The target is a class II aldolase/adducin family protein from Chloroflexota.

Target sequence: MRSQVGDGRERTWNRTMSFLRFGDDTTEANLRRALVEAGRLAYERGLIAANDGNLSARLDSERILITPAGLCKGRLSPNDMLILNMDGEVVVPATDARLRPSSETPMHLEVYRRRPDVRAVIHAHPTFATALTVAGRSLPADVLPELVLSLGEVPVTEYATPGSDEDATAIRDLIGNHQAILLRQHGSLTVGAHLEDALIALEHLEHAAQVIVLAEMLGQVTTLTPEAVKRLRAMRVS

Starting binder: NEELRKLLKRNEKYLKYIEEWEKEVTRKLLKKMSEEERKRIKENFRRYKRMTRENIRVLKELIKEEEQ

A model of the two together, with the target as the first chain:
Amino acid sequence: MRSQVGDGRERTWNRTMSFLRFGDDTTEANLRRALVEAGRLAYERGLIAANDGNLSARLDSERILITPAGLCKGRLSPNDMLILNMDGEVVVPATDARLRPSSETPMHLEVYRRRPDVRAVIHAHPTFATALTVAGRSLPADVLPELVLSLGEVPVTEYATPGSDEDATAIRDLIGNHQAILLRQHGSLTVGAHLEDALIALEHLEHAAQVIVLAEMLGQVTTLTPEAVKRLRAMRVS
Amino acid sequence: NEELRKLLKRNEKYLKYIEEWEKEVTRKLLKKMSEEERKRIKENFRRYKRMTRENIRVLKELIKEEEQ
């Protein structure tokens, strides 16, 4: 970093240095490649495993691209993606006609209906974040300054059976206010204005969860003062 | 320096993309939403644009420093 502008903009400046791994994903072809890359990165970083997880991107007001069921998300090709309308109907199938959209498509569509500003959704099974929910815990909102600045509050849903319509219901009242949600005893949901934002949110989520789990193993978790949390929240909004 | 200029162009294109998407959302989608939801969505767009504009400003400063 060559120089920094004084005041709160220093944190924006640091975030800027990581901002463009996926480029400008405005065409269908570029979005397909971005989904492949996001899946590969999530897989390599242990955020998804085997055939689990699913990623989607909004093409326009009426259509989304989504990953298929039954394939490793770290080994996809652009032609494995499907295009759905907002009713969940396949309008462009994968090149392999046997491929079906993710069984968790209803959850992705619920996001896009509730958040027209969102253009990317990632569902993953991050180990430490999921472990917190299995243990009956949440991600505390008053421990890590970087979490407060990046994601803010991360709620945990009521239990919903994975792959059922219950997932969409479980997030319905939460997704309007949050970038990241933990799905009780299941995994995570992160959203963004593009795939890189959603992936970065997933990385922040899991990193924060790992820190909390490790801190609990070492002893007591020390919280920030209410005044410090209030200050951090004000910095995030501005 | 060539990498910085590529990053700058990507952010400038992305700012235009956010602005066009915001117009489409406002025209087609926000009317179906509650007043509270519309307020949150508009604030999210303001935040996305602010972040991208700051990236552009920082990248321009870095390019100027490299040219000196």

Every structure and every change in binding described here comes from computation, not experiment.

Q: What happens with Asn55Asp, in the binder's second helix, where asparagine rests against the target's Phe19?

A: Predicted binding is much weaker, and the mutant cannot be placed reliably on the target. The two side chains are nearly the same shape, so the negative charge is the likely problem.

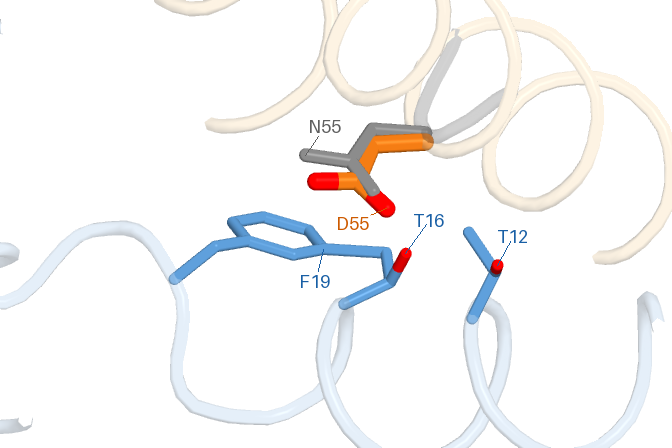
Asn55Asp, laid onto the earlier pose near target Thr12, Thr16 and Phe19, with the old side chain gray, the new one orange and target residues blue. Only one of the repeated predictions is pictured each time, with dashes for its possible hydrogen bonds; only those that persist from model to model count as bonds in the text.

Q: How does Asn11Trp/Met33Trp fare? Asn11, in the first helix, grazes target Phe19 and Leu20, while Met33, in the connecting loop, lies against target Pro116.

A: Predicted affinity falls sharply. Trp11 presses against Phe19 and Leu20, and Trp33 against Arg114 and Pro116, but the binder shifts: its Ile41 leaves target Arg115 and Asp117, and its Leu59 leaves Phe19. The added bulk may disturb the fit, though neither substitution can be singled out.

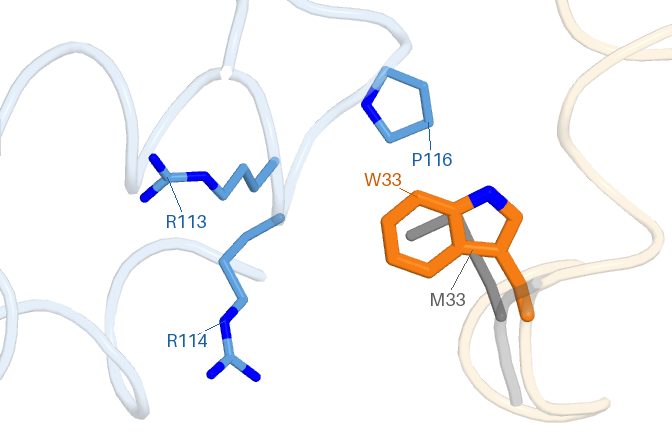
Met33Trp beside target Arg113, Arg114 and Pro116.

Q: What about Asn55Arg, replacing the asparagine next to target Phe19?

A: Predicted binding is stronger, and this mutant becomes the incumbent. Arginine keeps the Phe19 contact and reaches further across the target, touching Met17, hydrogen bonding to the Ser18 backbone and forming a salt bridge with Asp197. Its long stem and positive tip seem to suit a greasy patch with an acid nearby, which could also explain the result with aspartate.

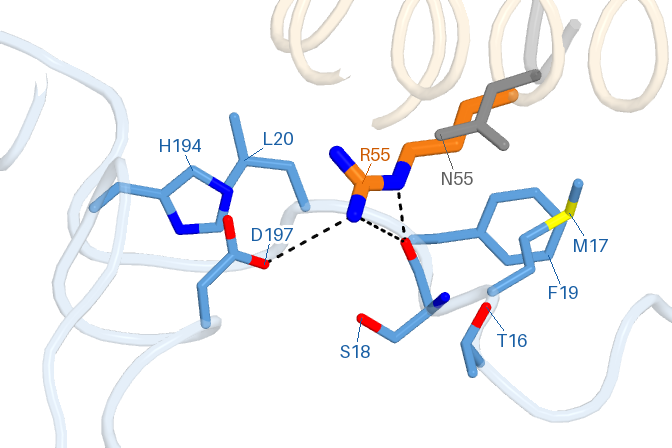
Asn55Arg with target Met17, Ser18, Phe19 and Asp197.

Q: Does Arg55Phe suit this spot, where arginine engages target Met17, Ser18, Phe19 and Asp197?

A: It is strongly disfavored by the calculation. The ring meets target Thr12, Thr16 and Phe19, but the hydrogen bond and salt bridge are gone. Nonpolar contact apparently cannot replace them.

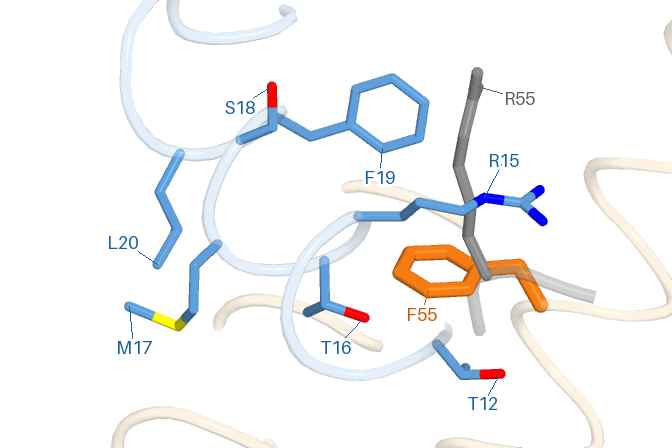
Arg55Phe near target Thr12, Thr16, Met17, Ser18 and Phe19.

Q: What does Phe45Ile do in the second helix, where phenylalanine sits against target Asp117?

A: Predicted binding is greatly reduced, and no dependable complex emerges. Isoleucine is also hydrophobic, so the ring's size or flat shape may be what matters.

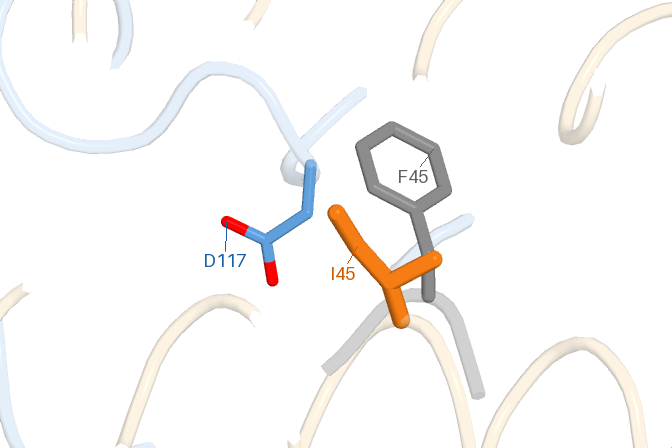
Phe45Ile beside target Asp117.

Q: How does Tyr14Gln/Arg55His compare? Tyr14, in the first helix, contacts target Leu20, Asp24 and His194 and hydrogen bonds to the Ala193 backbone; Arg55 spans Met17 to Phe19 and pairs with Asp197.

A: Predicted binding is weaker. Gln14 retains only His194, and His55 only Phe19. Both positions give up polar bonds and packing, so either could be responsible.

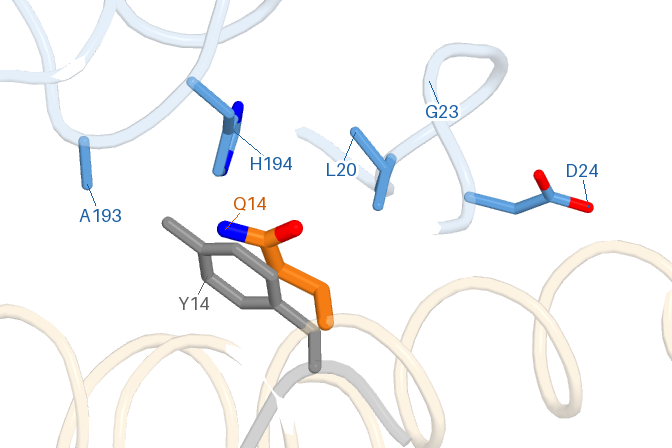
Tyr14Gln among target Leu20, Asp24, Ala193 and His194.

Q: What comes of Arg40Phe, early in the second helix, where arginine touches and hydrogen bonds to target Gly176 and Asn177?

A: It is predicted to diminish binding substantially. Phenylalanine lies against Arg115, Gly176 and Asn177 without hydrogen bonding, and binder Trp21 loses touch with target Asp60. A rigid, nonpolar ring is probably a poor match for this polar loop.

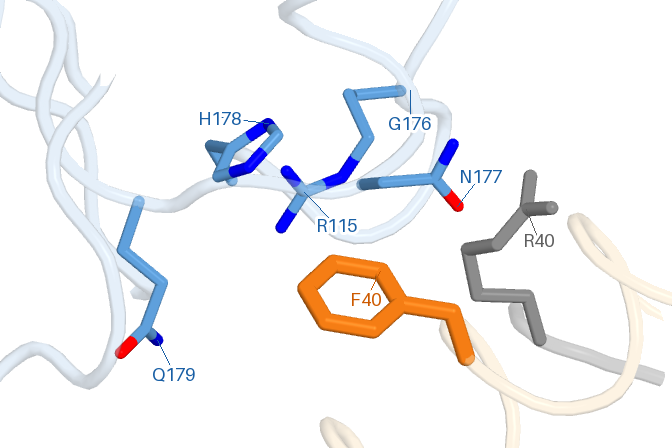
Arg40Phe near target Arg115, Gly176 and Asn177.

Q: What is the effect of Lys28Met/Ile41Leu? Lys28, in the first helix, brushes target Ser61, and Ile41, in the second, contacts Pro116 and Asp117.

A: Predicted affinity drops steeply. Met28 settles against Ser61, but Leu41 keeps only Asp117. Binder Met33 also loses Pro116, and Trp21 loses Asp60. Looser packing around the proline is a plausible cause, although the substitutions are not tested separately.

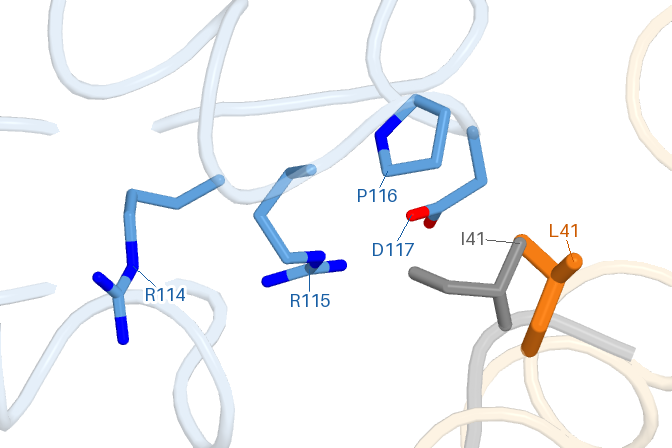
Ile41Leu beside target Pro116 and Asp117.

Q: How about Phe45Asp, replacing the ring that lies against target Asp117?

A: Predicted binding is far weaker, with no trustworthy placement of the binder. Like isoleucine, aspartate removes the ring, and it probably adds repulsion by setting one acid beside another.

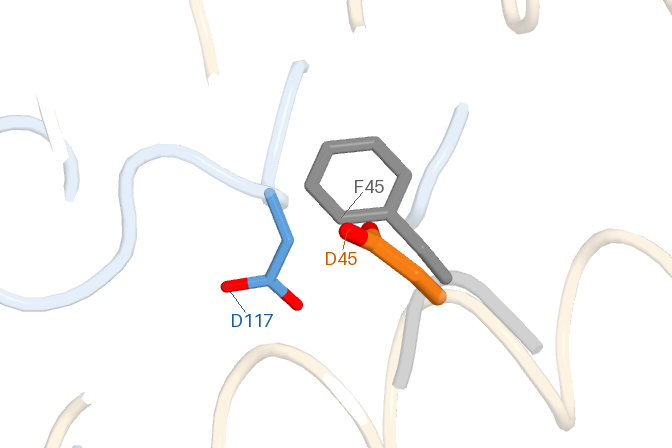
Phe45Asp, laid onto the earlier pose beside target Asp117.

Q: What happens when Arg40Asn replaces the arginine bonded to target Gly176 and Asn177?

A: Predicted binding is essentially unchanged, so the incumbent stays. Asparagine keeps just a hydrogen bond to Asn177. Set beside the phenylalanine result, this suggests that polarity matters more here than length or charge.

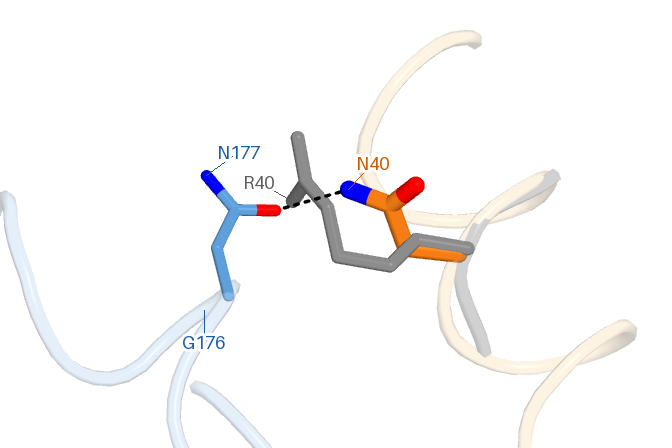
Arg40Asn with target Gly176 and Asn177.

Q: Where does Arg10Lys/Glu43Leu land? Arg10, in the first helix, leans on target Arg21, hydrogen bonds to its backbone and forms a salt bridge with Asp24. Glu43, in the second, has no lasting target contact.

A: Predicted affinity stays about level, and neither substitution is kept. Lys10 preserves only the backbone bond, while Leu43 remains clear of the target. The Asp24 salt bridge therefore looks dispensable.

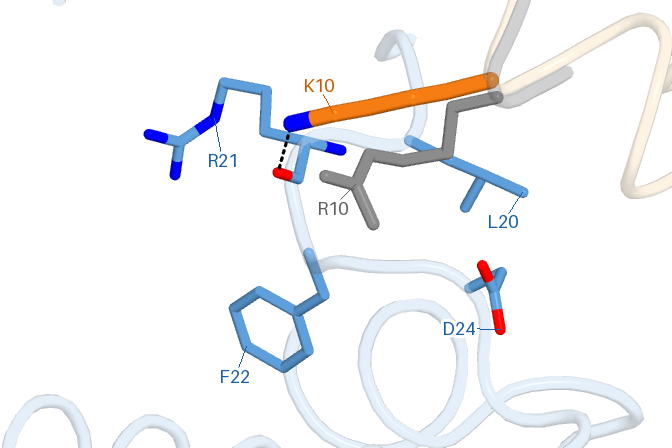
Arg10Lys near target Arg21 and Asp24.

Q: And Arg10Trp/Val58Leu? Arg10 engages target Arg21 and Asp24, while Val58, in the second helix, nestles against target Trp13 and Phe19.

A: The pair is disfavored by the calculation. Trp10 contacts Leu20, Gly23, Asp24 and His194 and hydrogen bonds to the Gly23 backbone, but the binder moves and Leu58 holds no consistent contact. Binder Trp21 also parts from target Arg119. Gains at one position may be outweighed by a poorer fit elsewhere.

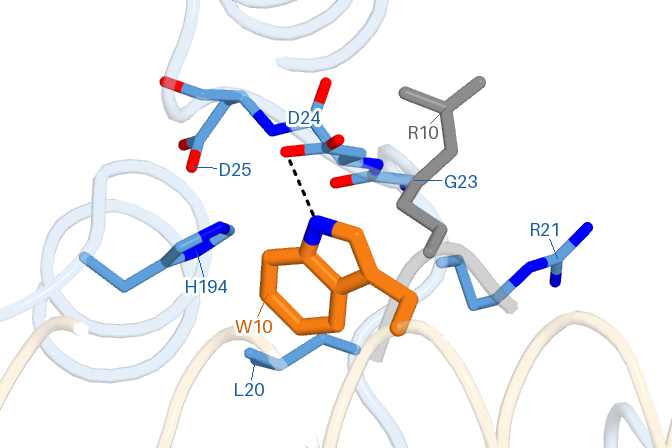
Arg10Trp with target Leu20, Gly23, Asp24 and His194.

Q: What does Tyr17Ser/Tyr48His do? Tyr17, in the first helix, touches target Thr26 and Arg119 and hydrogen bonds to the latter. Tyr48, in the second, touches Asp117 and Ala193 and hydrogen bonds to Asp117.

A: Predicted binding is improved, giving a new incumbent. His48 keeps the tyrosine's contacts, while Ser17 only skims Thr26, Arg119 and His194. Nearby, binder Ile18 reaches target Ala193, and Tyr14 trades its backbone bond from Ala193 to Phe22. Smaller side chains may let the first helix settle better, but the credit belongs to the pair.

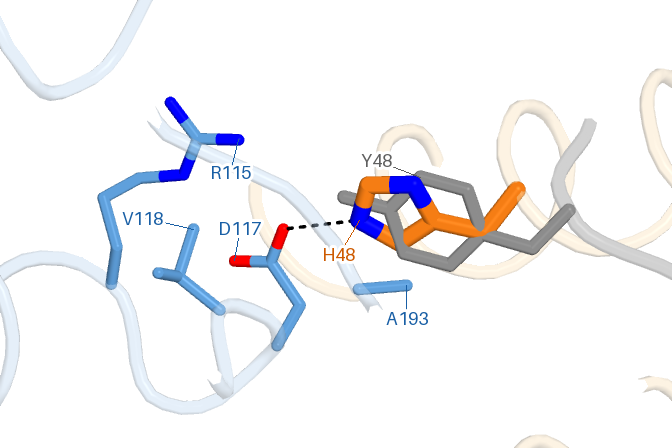
Tyr48His beside target Asp117 and Ala193.

Q: How does Arg10Ile/Tyr14His perform? Arg10 bonds to target Arg21 and Asp24. Tyr14 now contacts Leu20, Gly23, Asp24 and His194, with hydrogen bonds to Glu196 and the Phe22 backbone.

A: Predicted affinity rises, and both substitutions join the incumbent. Ile10 lies against Leu20 and Arg21. His14 touches Leu20, Asp25 and His194, hydrogen bonding to His194 and the backbones of Phe22 and Gly23. Binder Ser17 also gains a hydrogen bond to target Arg119. A nonpolar side chain beside a compact polar ring seems to fit this loop, though their separate contributions are unknown.

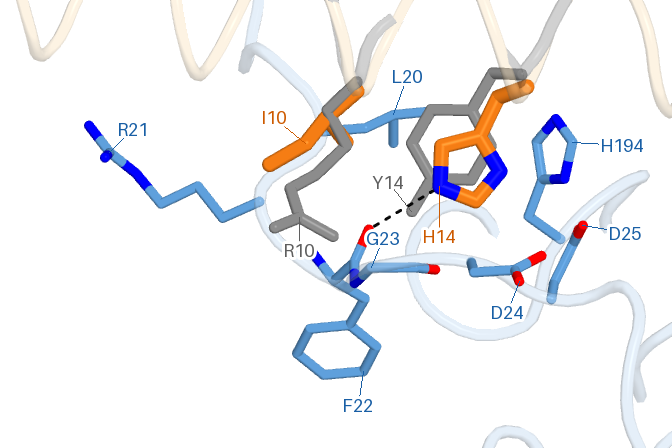
Arg10Ile/Tyr14His along target Leu20 to Asp25, with His194.

Q: What follows from Glu54Ile/Arg57Ile in the second helix, where Glu54 rests on target Met17 and Arg57 grazes Thr12?

A: Predicted binding is about the same, and the incumbent stands. Ile54 only brushes Met17, and Ile57 makes no regular contact. These peripheral positions appear to contribute little.

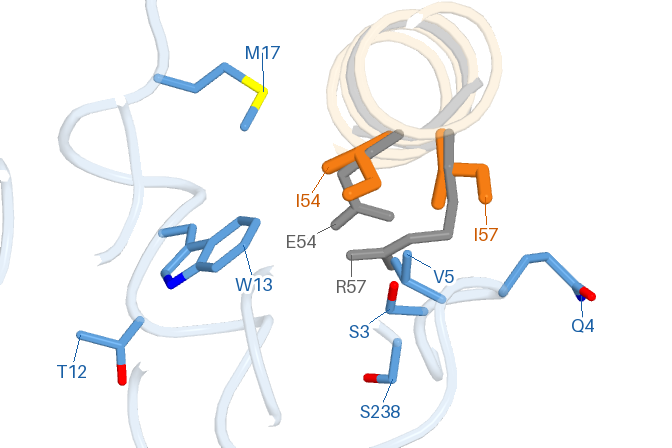
Glu54Ile/Arg57Ile near target Thr12, Trp13 and Met17.

Q: What about Asn44Ile, in the second helix, where asparagine touches target Asp117 and hydrogen bonds to the Gly176 backbone?

A: Predicted binding is drastically reduced, and the calculation finds no convincing arrangement. Isoleucine cannot make that hydrogen bond, and its branched, greasy side chain may crowd Asp117.

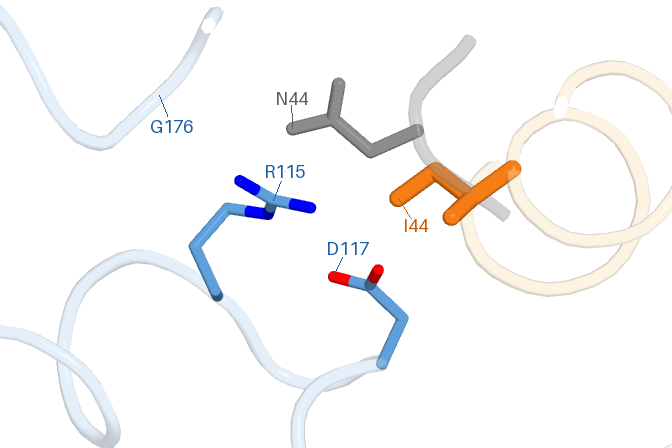
Asn44Ile near target Asp117 and Gly176.

Q: How does Arg55His/Glu61Asp fare? Arg55 contacts target Met17, Phe19 and Leu20 and bonds to Ser18 and Asp197; Glu61, late in the second helix, has no stable target contact.

A: The mutant is predicted to diminish binding. His55 again keeps only Phe19, and Asp61 stays off the target. Binder Glu54 loses Met17, and Leu62 loses Phe19. Removing the arginine is the likelier cause, since histidine is shorter and usually uncharged.

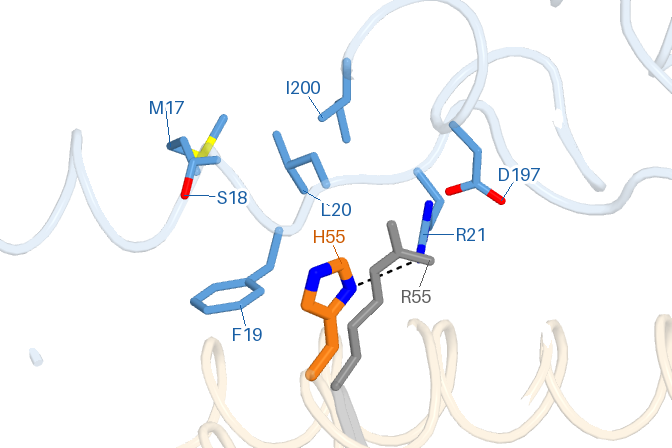
Arg55His with target Met17, Ser18, Phe19, Leu20 and Asp197.

The best design overall carries Arg10Ile/Tyr14His/Tyr17Ser/Tyr48His/Asn55Arg. Its predicted binding is much stronger than the starting binder's, and its interface is modelled with confidence.

Final binder: NEELRKLLKINEKHLKSIEEWEKEVTRKLLKKMSEEERKRIKENFRRHKRMTRERIRVLKELIKEEEQ

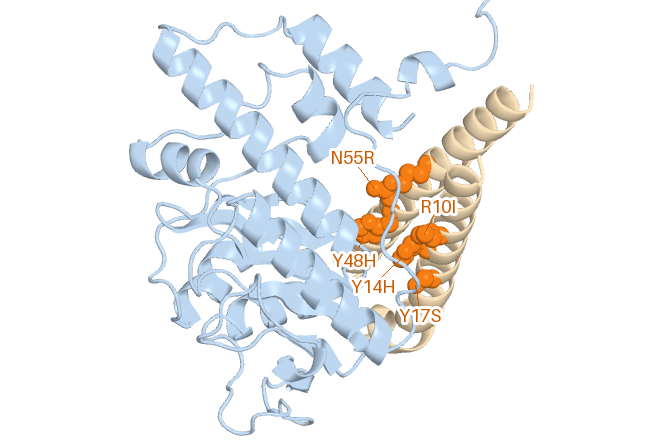
The final complex, with the target pale blue, the binder pale orange and side chains that differ from the start as orange spheres.

So what does this target want? The predictions most clearly favor arginine at binder position 55, lying across target Met17, Phe19 and Leu20 while bonding to Ser18 and Asp197. Aspartate and phenylalanine are strongly disfavored there, and both mutants containing histidine lose ground. Binder Val58, Leu59 and Leu62 complete the nonpolar cover of Phe19.

Around target Asp117, the predictions favor keeping the ring of binder Phe45 and the hydrogen bonding of Asn44, with histidine fitting at 48. Binder Trp21, Val25, Met33 and Ile41 surround target Pro116, although none is varied alone. Position 40 accepts a polar arginine or asparagine, but not phenylalanine.

Along target Leu20 to Asp25, the calculation favors binder Ile10 paired with His14, following the joint move to Ser17 and His48. The things to avoid are acids at 45 or 55, isoleucine at 44 or 45, and bulky additions that displace the binder. Making the peripheral positions 43, 54 and 57 greasier brings no predicted gain in the combinations tried.